Binder design against ADP-ribosylation factor-like protein 14

What does a small protein do with two phenylalanines sitting side by side near the end of a helix? That pair is the most distinctive feature of this site on ADP-ribosylation factor-like protein 14 from Dipodomys, a small GTPase of the ARF family. Greasy rings offer a binder something to bury, and the lysines around them offer charge to answer. Every structure and every outcome here is computed by a prediction model, and none is measured.

The target's sequence: MGQLSCRNRNVKQVHVLLLGLDWAGKSTVLYKLKHAQDFTTLPTIGFNVEMIEVEDGPPITVWDIGGQEKMRPTWSLHCEEADGLVYVVDSTDQRRLKDSCKEFKHILSNKHLKNVPVLILANKQDAPGALNAEDITRMFKVHKLCSSRSWYVQPCCALTGKGLAEASAKLTSFLKSHRKTRDTLAFFKQK

The 64-residue minibinder we start from: QDFADFSDDGKALFKSFMNVFKNIPFSNYSSEDKDEAADYLLEDIDDEEERQRLWDILIKLMNQ

The target's pair is F187 and F188. In the starting model, the binder's first helix lies along target residues K170 to L185, with F21 packing on T181, T184, L185 and F188. Its second helix brings D33 to K191, E36 to the target's N-terminal stretch, and Y40 and D44 to K180. This starting design is the first current lead.

Does the mutant K15→S + F21→M + D33→E give the target a stronger partner than the current lead? Prediction: no, an equivalent one, so the lead stays. On helix 1, K15 packs on the target's R149 and S150, while S15 hydrogen-bonds to S150. M21 keeps T184 and F188 but loses T181 and L185. On helix 2, E33 keeps D33's salt bridge to K191 and its packing on F187. Probably little changes because the charge at 33 and the greasy character at 21 both survive.

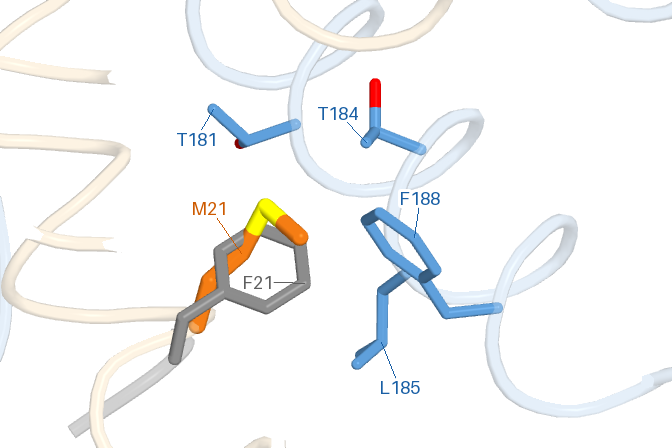
Close-up of F21→M, with the old side chain gray, the new one orange and target residues T181, T184, L185 and F188 blue. Here and below, any dashes link polar atoms that lie close in one sampled model; the text follows the consensus of the predictions, so the two can differ.

Is D5→G + A12→I + F21→Y expected to be affinity-enhancing or affinity-reducing? Prediction: neither, and the lead stays. Residue 5, in a loop, has no steady target contact before or after. On helix 1, I12 packs on S173 and F174 just as A12 does, but Y21 loses all of F21's steady contacts. The binder's D8 and D9 also lose their hold on K170 and K176. With three substitutions together, gains and losses may be cancelling, but this mutant alone cannot show it.

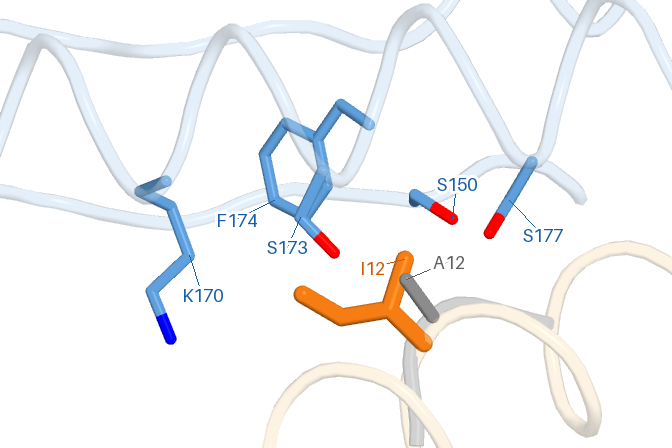
Close-up of A12→I beside target residues S150, K170, S173, F174 and S177.

Is the F21→Y mutant, with nothing else changed, a stronger binder than the current lead? Prediction: no, weaker, and the lead stays. F21 packs on T181, T184, L185 and F188; Y21 has no steady target contact. The likely reason is that tyrosine's hydroxyl is polar and sits poorly in a greasy spot. Since this substitution costs binding alone but not in the previous mutant, D5→G, A12→I or both may have been compensating there.

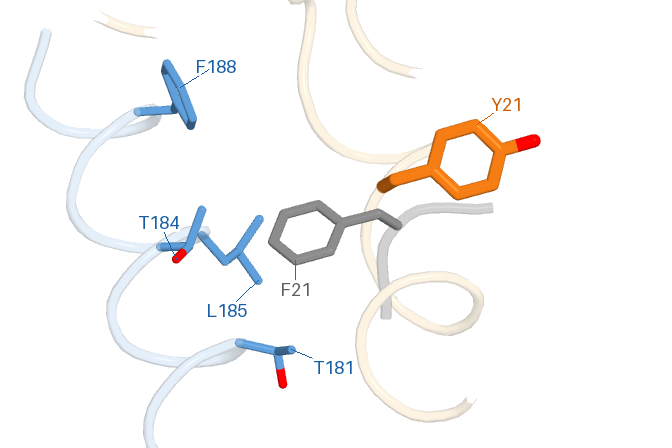
Close-up of F21→Y beside target residues T181, T184, L185 and F188.

Does E36→Q + E43→Q + D44→N compromise recognition of the target? Prediction: yes, badly, and the lead stays. In the lead, E36 on helix 2 packs on G2, L4 and F187, and its side chain hydrogen-bonds to the backbone of Q3 and L4. E43 forms salt bridges with the target's R9 and K180, and D44, in the loop that follows, forms another with K180. The mutant's pose is too uncertain to read new contacts from. Removing three negative charges facing a basic surface is a plausible cause, though the three are not separated.

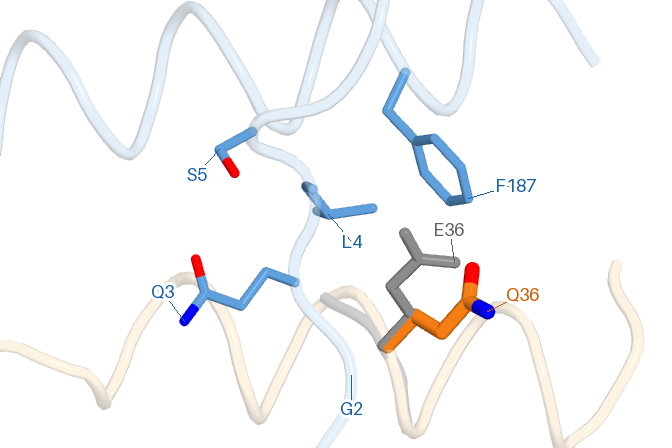
Close-up of E36→Q beside target residues G2, Q3, L4, S5 and F187.

Does L42→V give the target a stronger partner than the current lead? Prediction: yes, a stronger partner, and V42 is carried forward. Yet residue 42, on helix 2, has no steady target contact as leucine or as valine. The contacts do not explain the gain; an effect within the binder itself is possible but unproven.

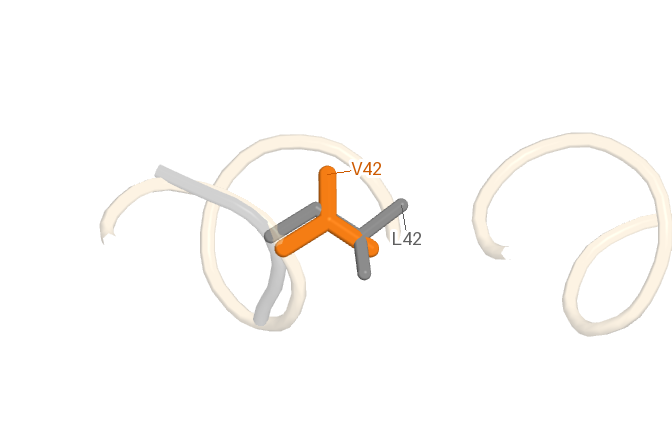
Close-up of L42→V, where no target residue is close enough to be drawn.

Is N23→L expected to be affinity-enhancing or affinity-reducing? Prediction: reducing, so the lead with V42 stays. N23 sits in the loop after helix 1 and has no steady target contact, whereas L23 packs on L185. Meanwhile F21 loses T181 and D9 loses its salt bridge with K176. Perhaps the new greasy contact does not repay what its neighbors give up.

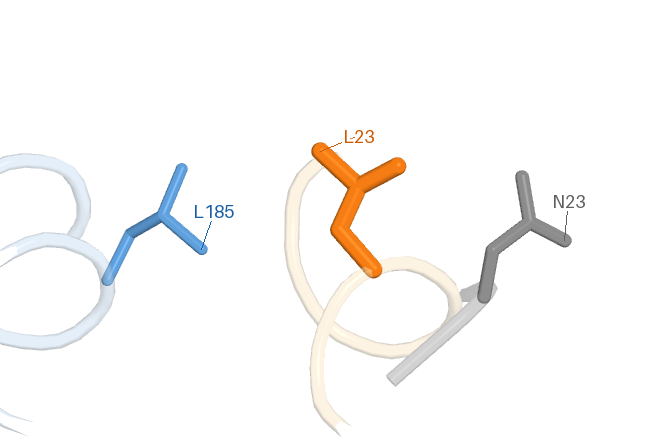
Close-up of N23→L beside target residue L185.

Is the L13→M mutant a stronger binder than the current lead? Prediction: yes, stronger, and M13 is carried forward with V42. On helix 1, L13 makes only faint contact with S177 and T181, while M13 packs on S177 and K180. S16 also gains a hydrogen bond to the backbone of S177, though N19 loses one to the backbone of S148. Methionine's longer, unbranched side chain probably helps it reach this surface.

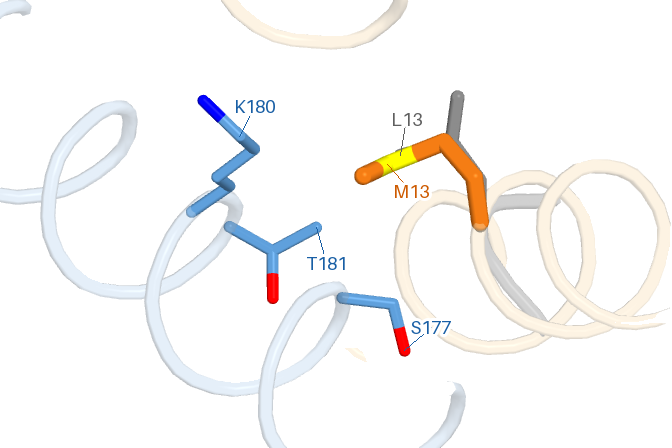
Close-up of L13→M beside target residues S177, K180 and T181.

Does L41→Y compromise recognition of the target? Prediction: yes, recognition is compromised, and the lead stays. The surprise is that Y41, on helix 2, keeps L41's packing on K180, T181 and T184 and adds a hydrogen bond to T181. Elsewhere S16 loses its packing on T181, and M62, on helix 3, loses F188. The bulkier side chain may be disturbing those neighbors, at more cost than one hydrogen bond returns.

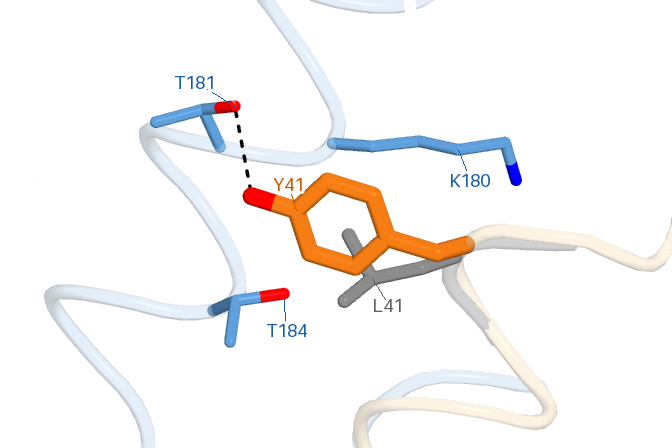
Close-up of L41→Y beside target residues K180, T181 and T184.

Does N19→R + F21→M + D33→E give the target a stronger partner than the current lead? Prediction: no, a far weaker one, and the lead stays. N19, on helix 1, packs on S148 and R149; F21 and D33 make their usual contacts in the lead. The mutant's own pose is too uncertain to read. M21 and E33 were tolerated earlier, alongside S15 and in an older lead, so suspicion falls on R19, whose positive charge would face the target's R149. No mutant isolates it.

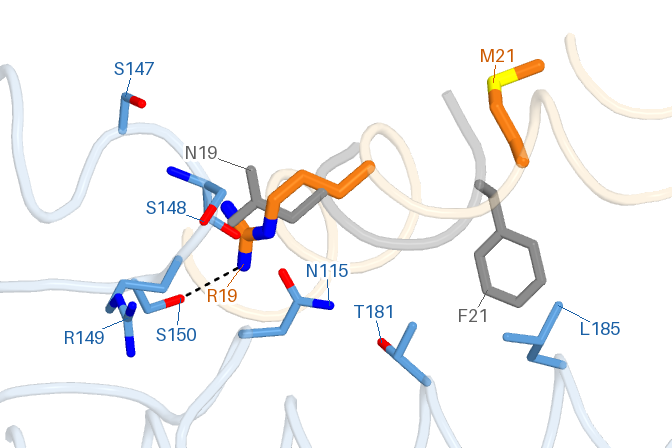
Close-up of N19→R and F21→M beside target residues N115, S147, S148, R149, S150, T181 and L185.

Is N23→L, now tried on the lead that carries M13, expected to be affinity-enhancing or affinity-reducing? Prediction: reducing, and the lead stays. L23 again packs on L185, where N23 has no steady contact. F21 gives up both T181 and T184, although N19 gains a hydrogen bond to the backbone of S148. As before, the likely trouble is that one greasy contact comes at the expense of F21's.

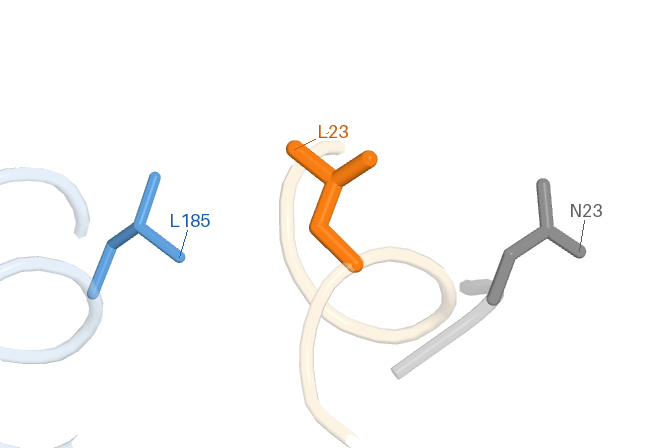
Close-up of N23→L on the newer lead, with the old binder laid onto the new pose, beside target residue L185.

Is the K15→Y + V20→I + E36→R mutant a stronger binder than the current lead? Prediction: no, weaker, and the lead stays. Y15 loses K15's packing on S150. I20, also on helix 1, keeps T181 and L185 and adds N115. R36 keeps F187 and touches M1, but loses G2, L4 and the hydrogen bonds to the backbone of Q3 and L4. Its positive charge also lies close to the target's K191, a likely penalty, though the three substitutions cannot be separated.

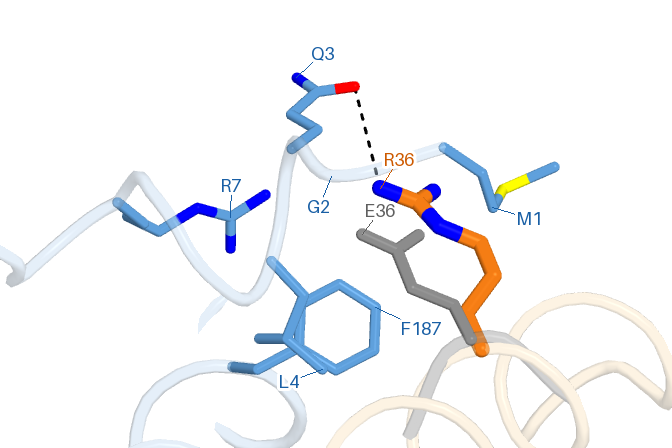
Close-up of E36→R beside target residues M1, G2, Q3, L4, R7 and F187.

Does F3→M + A12→I + D35→I compromise recognition of the target? Prediction: no, recognition improves, and all three are carried forward with M13 and V42. Residue 3, in the leading loop, and residue 35, on helix 2, have no steady target contact before or after. I12 keeps A12's packing on S173 and F174 but loses its backbone hydrogen bond to S177. D8, D9 and S16 also lose contacts, so the contact changes do not explain the gain, and none of the three can claim it.

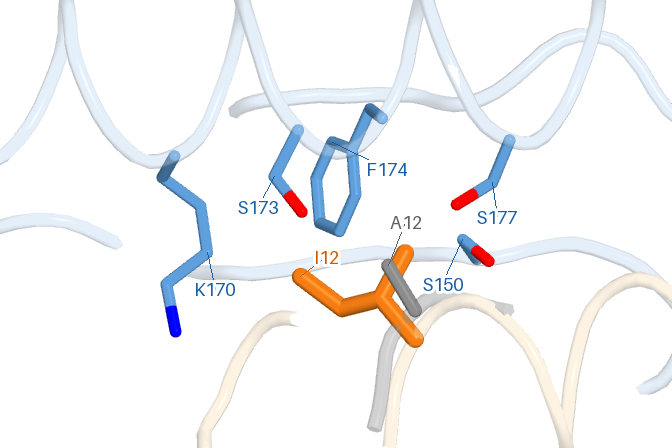
Close-up of A12→I on the newer lead, beside target residues S150, K170, S173, F174 and S177.

Does Y29→S + E36→Q + Y40→L give the target a stronger partner than the current lead? Prediction: no, a far weaker one, and the lead stays. S29, in the loop between helices 1 and 2, keeps F188 but loses K191. Q36 keeps only F187. On helix 2, Y40 packs on L4, N8, K180 and D183 and hydrogen-bonds to N8 and D183; L40 merely grazes K180 and T184. Losing polar partners at 36 and 40 together probably hurts, but the shares are unknown.

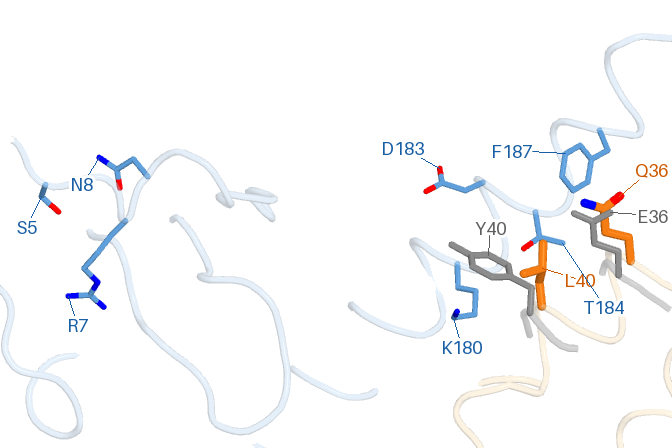
Close-up of Y40→L and E36→Q beside target residues S5, R7, N8, K180, D183, T184 and F187.

Is E36→P expected to be affinity-enhancing or affinity-reducing? Prediction: reducing, and the lead stays. Here position 36 changes alone. E36's packing on G2, L4 and F187 and its hydrogen bonds to the backbone of Q3 and L4 shrink to a faint touch on L4. Proline's side chain has no polar group to replace those bonds, which probably accounts for at least part of the loss.

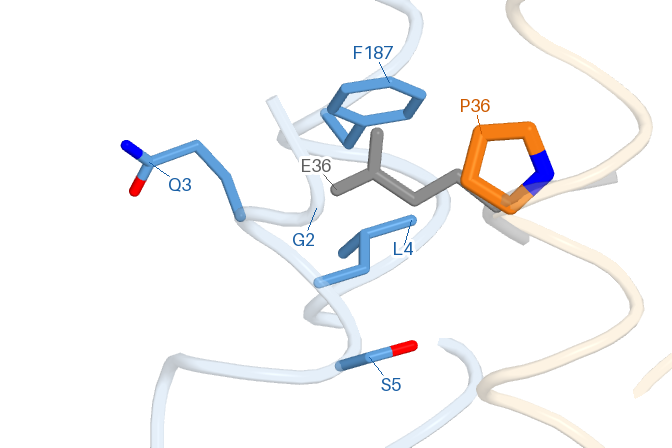
Close-up of E36→P beside target residues G2, Q3, L4, S5 and F187.

Is the I12→M mutant a stronger binder than the current lead? Prediction: no, far weaker, and the lead stays. I12 packs on S173 and F174; M12 keeps only F174, while D44 gains packing on K176. Both side chains are greasy, so the difference may lie in their shape, but one lost contact seems small beside so large a drop.

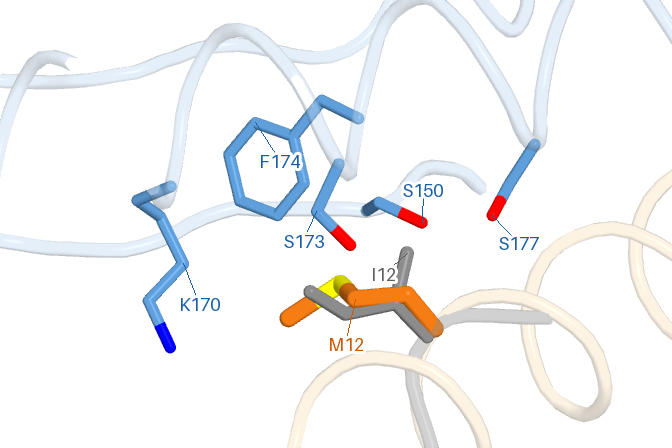
Close-up of I12→M beside target residues S150, K170, S173, F174 and S177.

The best design is therefore the lead with F3→M, A12→I, L13→M, D35→I and L42→V, predicted to bind far better than the start: QDMADFSDDGKIMFKSFMNVFKNIPFSNYSSEDKIEAADYLVEDIDDEEERQRLWDILIKLMNQ

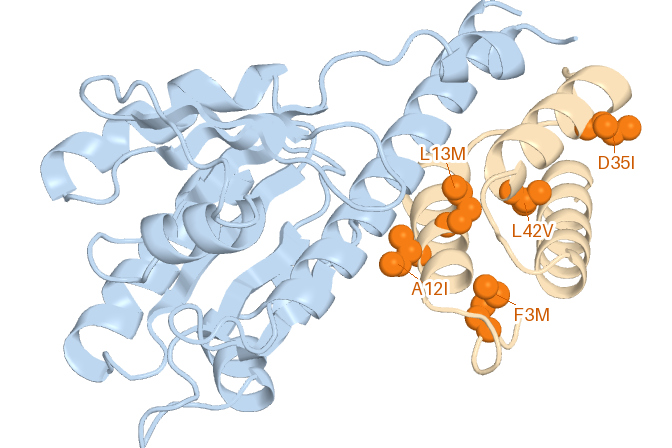
The whole final complex, with the target pale blue, the binder pale orange and the side chains that differ from the start as orange spheres.

What does this target want from a binder? The predictions favor a greasy stripe along helix 1. Position 21 favors phenylalanine over tyrosine; methionine there has been tried only in company, with mixed results. Position 13 favors methionine over leucine. At position 12, isoleucine is favored over methionine, while its advantage over alanine rests on grouped substitutions.

Helix 2 needs acid and a few precise contacts. Glutamate at 36 reaches the target's N-terminal stretch, and every mutant that replaces it is predicted to do worse, including proline alone. An acid at 33 suits K191, and aspartate and glutamate both appear to serve. Acids at 43 and 44 suit K180, and tyrosine at 40 suits N8 and D183, though these three were tested only in groups. Leucine at 41 is favored over tyrosine.

What should be avoided? Leucine at 23, twice predicted to weaken binding, and probably added positive charge near R149 or K191. And L42→V leaves a caution: a substitution can matter in the predictions without touching the target at all.